# Shaping a minibinder for a DUF4242 protein

The target is a DUF4242 domain-containing protein from Alphaproteobacteria.

Target sequence: MGEGSEMKHFMCTHSYLSGDAKENVVNELRESTDRDFFEFYQSDKARVLQHWAGKDEFFFCHWEAESADDIHELLSKAGADDVIITLANEMQRYITSHNIEDKKLVIPEDE

Its site spans strands, neighboring loops and a helical flank, mixing hydrophobic side chains with acidic ones. The binder is a helical protein of 83 residues.

Starting sequence: HRTLREVYDSLSPQQQRAFSQMAEAALRAALFMKNKPNRRIRLAAMERLVTRMLGKFFGFSKDESRSLAKQLMDEVRAEVRRQ

All structures and binding changes here come from computer predictions, and none is measured at the bench. Each design is made from the best so far, the incumbent, and compared with it. Only mutations in a new incumbent carry forward.

## The binder's second and third helices

True or false: R28D/L49V, in the binder's second and third helices respectively, changes binding very little? The starting design has no reliable placement on the target, so its residues have no assignable contacts. True, by prediction. Reversing one charge and shortening a hydrophobic side chain leaves the placement unresolved.

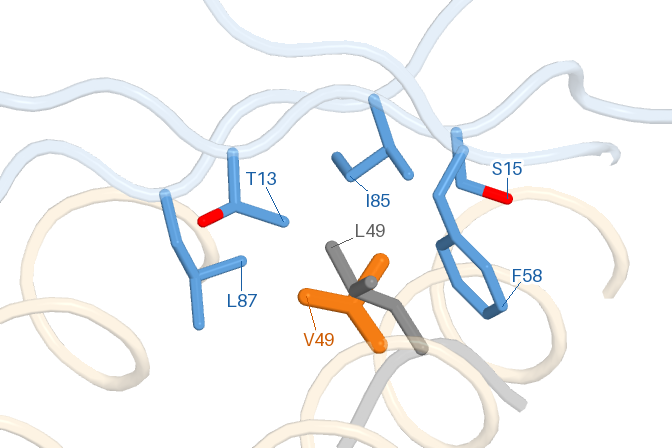
L49V beside target Phe58, Ile85 and Leu87, with the old side chain gray, the new one orange and target residues blue. These views use one predicted model apiece and draw its polar contacts as dashes; a bond that most other predictions lack is treated as absent in the text.

Good or bad for binding: F32W, which enlarges an aromatic side chain on the second helix? Neither, the prediction says. The broader ring system does not settle where the binder sits.

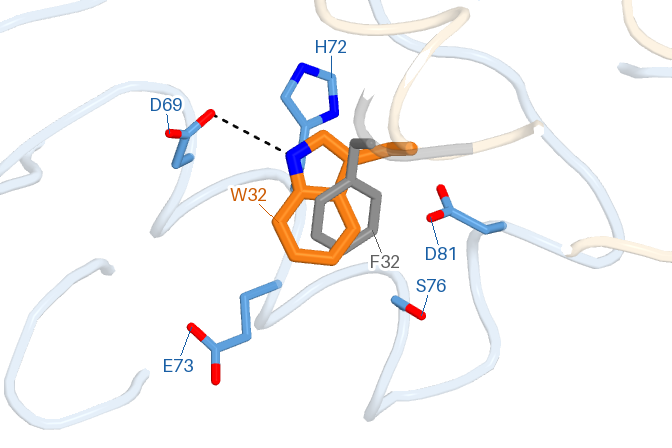
F32W with target Asp69, His72, Glu73 and Ser76.

Is this binder improved by R42E/M46A, both in the third helix? It appears not; predicted binding worsens. The pose stays uncertain, and this design cannot separate the charge reversal from the loss of hydrophobic bulk.

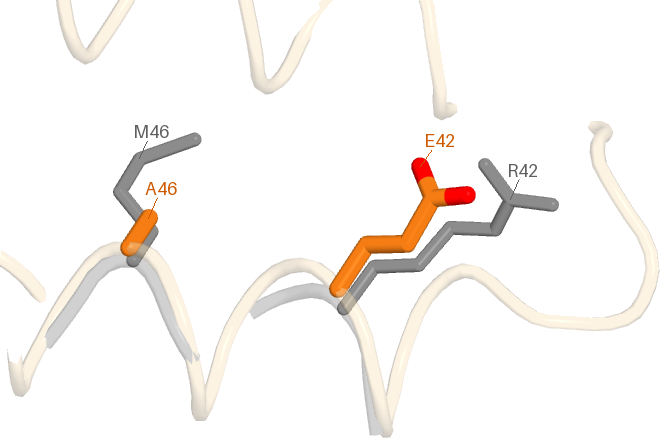
R42E/M46A, with the old binder laid onto the new pose and no target residue near enough to draw.

Imagine a binder that differs from the incumbent only by R42D. How would its affinity compare? Predicted affinity is lower. No dependable contacts emerge, but trading a positive charge for a negative one plausibly suits this acidic site poorly.

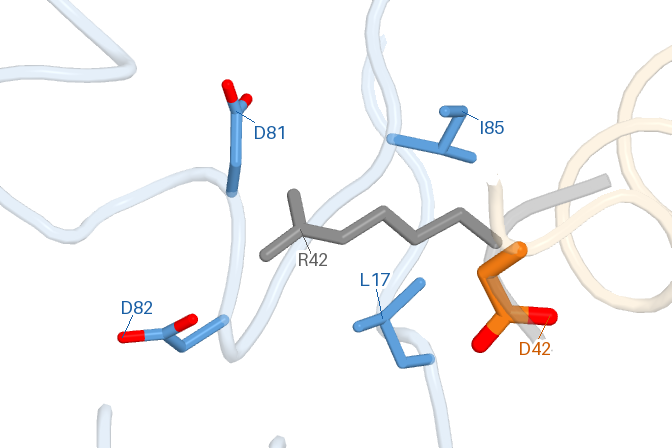
R42D with target Leu17, Asp81, Asp82 and Ile85.

Could R42E alone give a tighter hold? No, the modelled hold is looser, even with binder Met46 intact. Both acids do worse, suggesting that charge matters more than their difference in length.

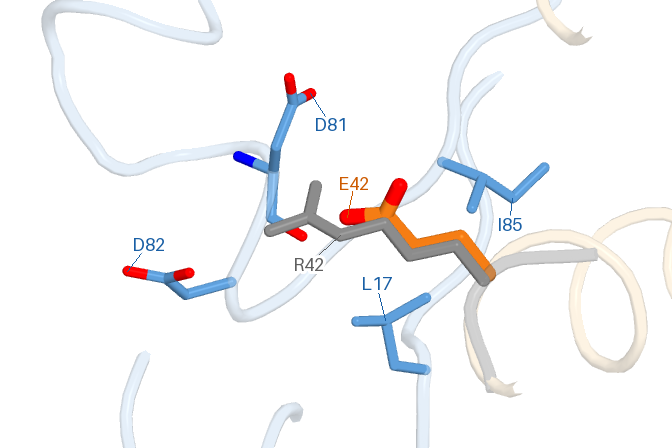
R42E with target Leu17, Asp81, Asp82 and Ile85.

Suppose A25R were present in the second helix. Would this be a poorer binder? Yes, it is predicted to be poorer. Arginine may be too bulky here, though the pose is too uncertain to tell.

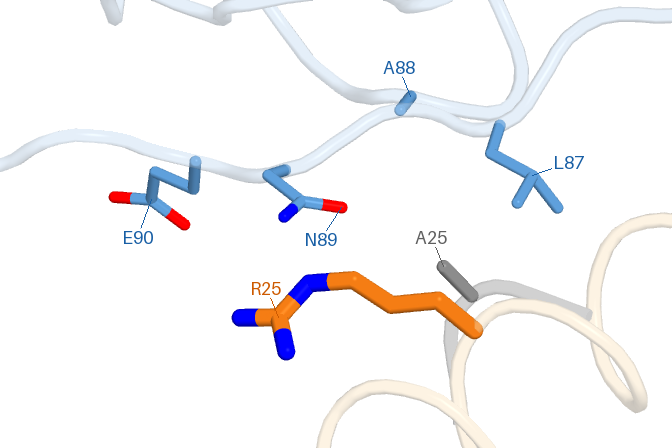
A25R with target Leu87, Ala88, Asn89 and Glu90.

True or false: A45V/R52Q, adding a little bulk and removing a charge on the third helix, changes binding very little? True; computed binding is similar, and the pose remains unsettled. The individual effects could be small or could cancel.

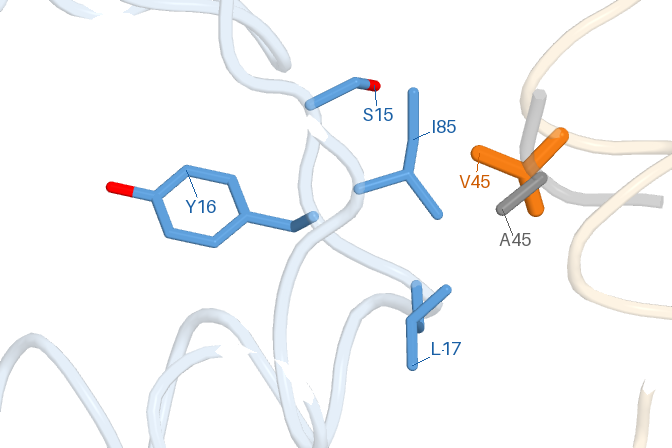
A45V with target Ser15, Leu17 and Ile85.

## The third helix and the loop before it

Good or bad for binding: K56A, which trims a third-helix lysine to a methyl side chain? Neither, as modelled. With the binder still unplaced, this says little about what lysine could offer in a formed interface.

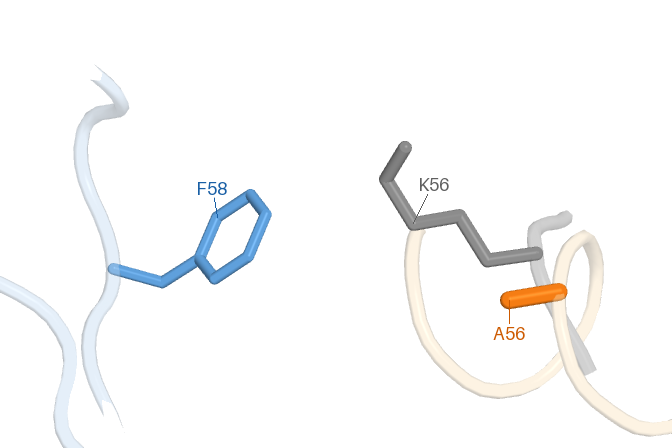
K56A with target Phe58.

Is the binder improved by K36R, in the loop between its second and third helices? It appears not; predicted binding hardly moves. The swap preserves positive charge and brings no clearer pose.

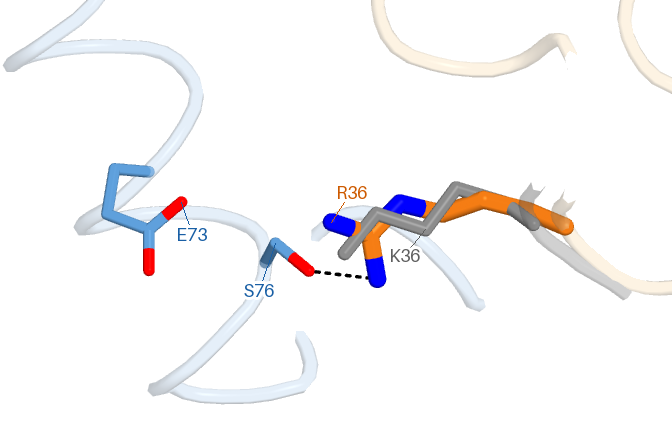
K36R with target Glu73 and Ser76.

Imagine the incumbent with only A45L changed. How would its affinity compare? It is expected to be lower. Valine was tolerated here alongside R52Q, so leucine may exceed the available room, although no reliable contacts confirm this.

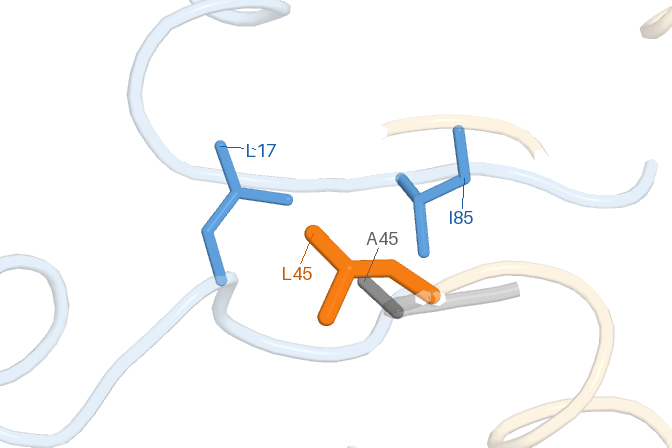
A45L with target Leu17 and Ile85.

## The second helix and the loop after it

Could A29I, on the second helix, tighten the hold? No, the predicted hold loosens, and placement stays doubtful. Isoleucine branches close to the backbone and has no polar group, either of which might fit poorly here.

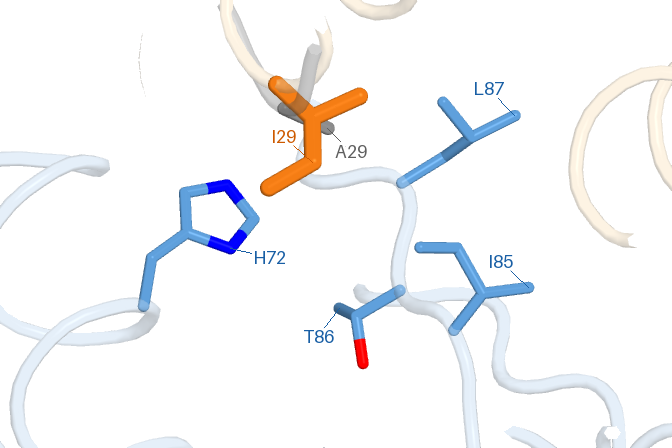
A29I with target His72, Ile85, Thr86 and Leu87.

Suppose R28S/A29Q were present, putting neutral polar side chains at adjacent positions. Would the binder be poorer? No, it is predicted to be better, and this design becomes the incumbent.

A credible pose now appears. Binder Gln29 hydrogen-bonds to target His72 and rests against His72 and Ile85, while binder Ser28 only grazes target Asp69 and His72. Glutamine's flexible stem and amide tip may suit this partly polar patch, but removing arginine could also help, so the credit belongs to the pair.

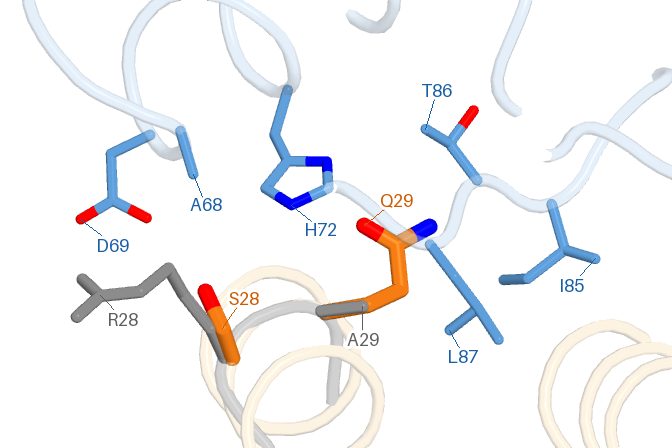
R28S/A29Q with target Asp69, His72, Ile85 and Thr86.

True or false: N38E changes binding very little? The binder's loop residue Asn38 hydrogen-bonds to the backbone of target Asp81. False; predicted binding deteriorates, and the pose becomes uncertain again. Glutamate cannot donate a hydrogen bond as asparagine's amide does, and nearby target acids probably repel it.

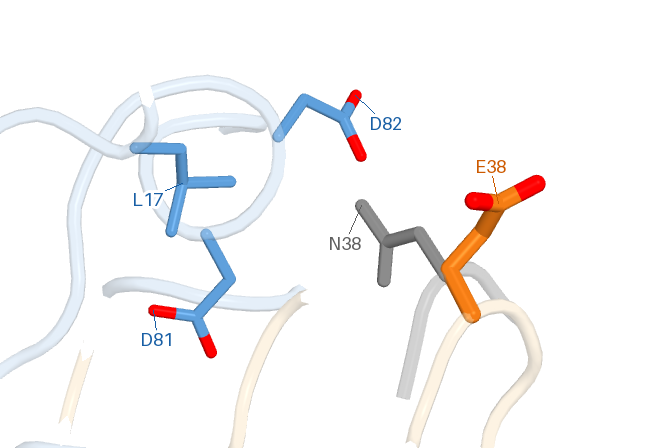
N38E with target Leu17, Asp81 and Asp82.

Good or bad for binding: M33Y, replacing a second-helix methionine that leans on target Ile85? Good, by prediction, and it joins R28S/A29Q in the new incumbent.

Binder Tyr33 lies against target His72 and Asp81 and hydrogen-bonds to the His72 backbone. A ring tipped with a hydroxyl can do both jobs, which likely explains the gain. Other contacts shift too: binder Leu49 now meets target Phe58 and Ile85, binder Phe32 trades target Ser76 for Asp69, and binder Gln29 loses its hydrogen bond to target His72.

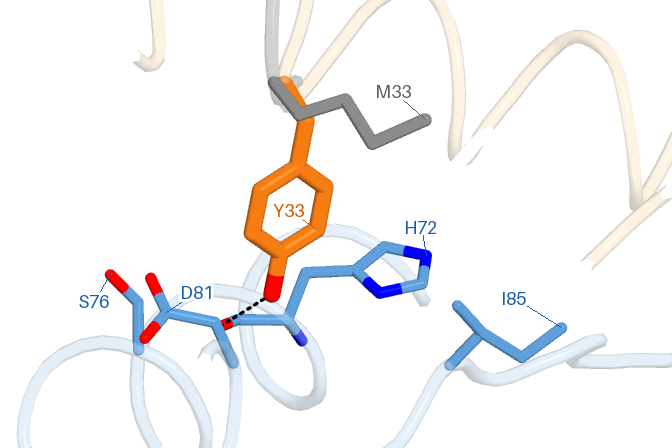
M33Y with target His72, Ser76, Asp81 and Ile85.

## The target's strands and flanking loops

Is the binder improved by R42Q? Its Arg42 hydrogen-bonds to the target backbone at Asp81 and Ile84 and presses against target Asp81 and Ile85. It appears not; predicted binding worsens sharply.

Glutamine keeps both backbone bonds and the Ile85 contact but stops packing against Asp81. Among other shifts, binder Gln29 loses a hydrogen bond to the backbone of target Thr86. Together with the earlier acid substitutions, this suggests that arginine's positive charge and reach matter beyond its hydrogen bonds.

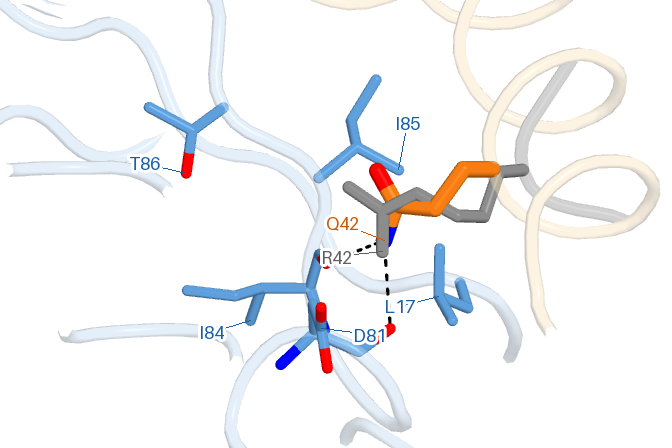
R42Q with target Asp81, Ile84, Ile85 and Thr86.

Imagine the incumbent with only I41F changed, where its third-helix isoleucine touches target Leu17. How would affinity compare? Predicted affinity is far lower, and the binder no longer has a trustworthy placement. The larger, rigid ring may not fit against this target loop.

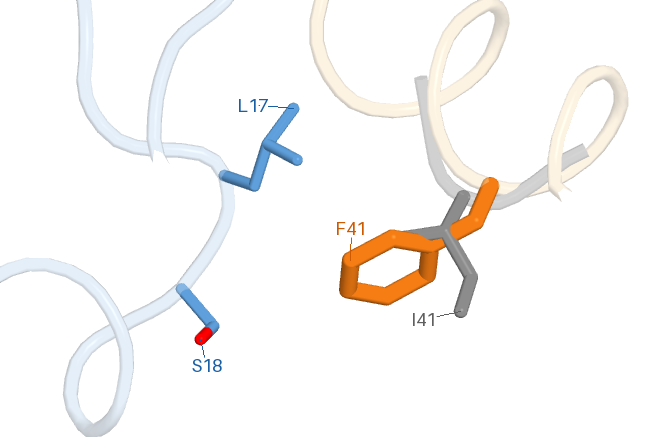
I41F with target Leu17 and Ser18.

Could A26V give a tighter hold, given that this second-helix alanine only brushes target Leu87? No, the computed hold is looser. Valine does pack against Leu87, while binder Arg52 exchanges its packing against target Glu57 for a hydrogen bond to target Ser15. These contacts do not clearly explain the decline.

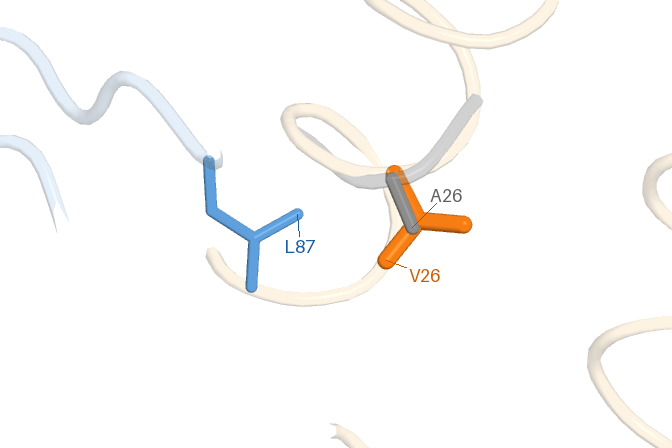
A26V with target Leu87.

Suppose R48L replaced the third-helix arginine that hydrogen-bonds to the backbone of target Leu17. Would the binder be poorer? Yes, as modelled. Leucine makes no lasting target contact and cannot supply that bond. The loss apparently outweighs gains elsewhere, including a salt bridge between binder Arg52 and target Glu57.

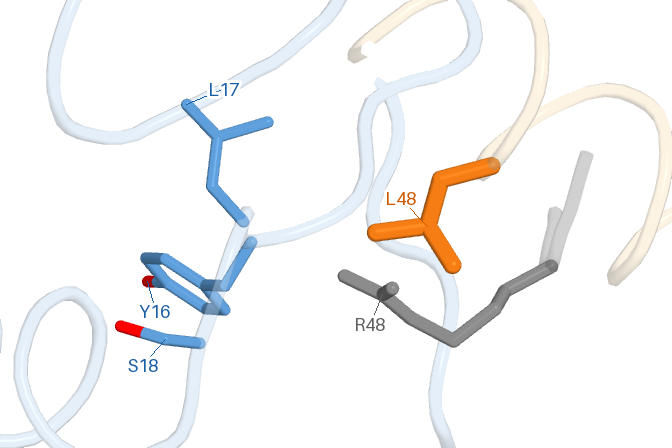
R48L with target Tyr16, Leu17 and Ser18.

True or false: M53L, replacing a third-helix methionine that rests on target Leu87, changes binding very little? False; predicted binding improves greatly, making this the incumbent.

Binder Leu53 sits against target Phe58 instead, and binder Phe57 now reaches the same ring. Leucine is compact and favors helices, so it may help this end of the helix form a snug hydrophobic cluster.

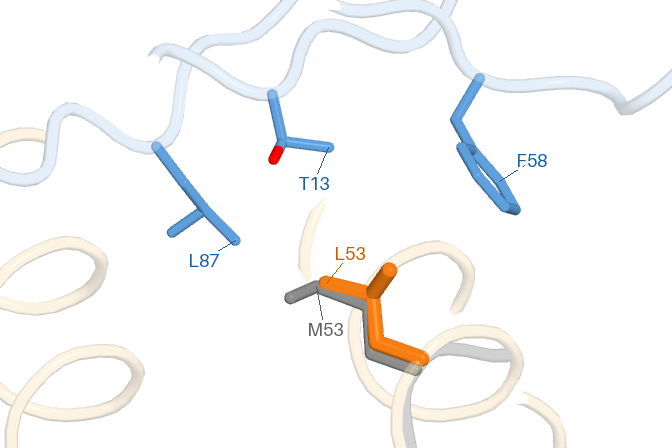
M53L with target Thr13, Phe58 and Leu87.

## The interface as a whole

The best design carries R28S/A29Q/M33Y/M53L. It has a confidently modelled interface and is predicted to bind far better than the start.

Final sequence: HRTLREVYDSLSPQQQRAFSQMAEAALSQALFYKNKPNRRIRLAAMERLVTRLLGKFFGFSKDESRSLAKQLMDEVRAEVRRQ

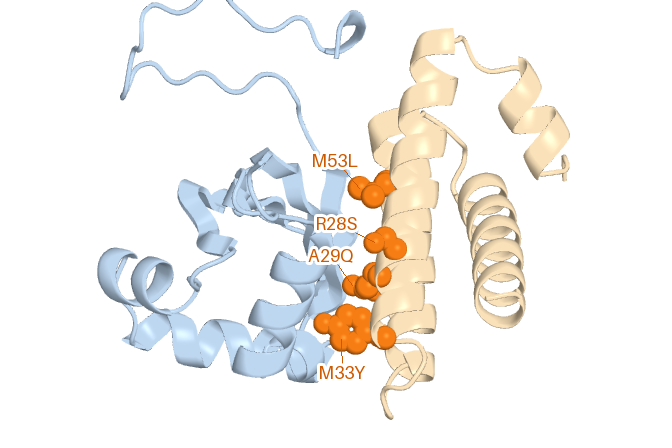
The final complex, with the target pale blue, the binder pale orange and side chains that differ from the start as orange spheres.

The predictions favor hydrophobic cover over the target's Ile85, Leu87, Phe58 and Leu17. Binder Met46 and Leu49 lie over the strands, Leu53 and Phe57 meet target Phe58, and binder Ile41 meets target Leu17. Small alanines are preferred at binder positions 25, 26 and 45.

Around target His72 and Asp81, they favor side chains that combine packing with hydrogen bonds to the target backbone: binder Gln29, introduced together with Ser28, along with Tyr33 and the long, positive Arg42. Binder Asn38 and Arg48 supply further backbone bonds. Binder Lys56 forms a salt bridge with target Asp56, though its value in this pose is untested.

On the binder, the predictions disfavor acids at 38 and 42, neutral glutamine at 42, phenylalanine at 41, isoleucine at 29 and leucine at 48. They also discourage enlarging the alanines to Arg25, Val26 or Leu45, even when, as with valine, the larger side chain touches more of the target.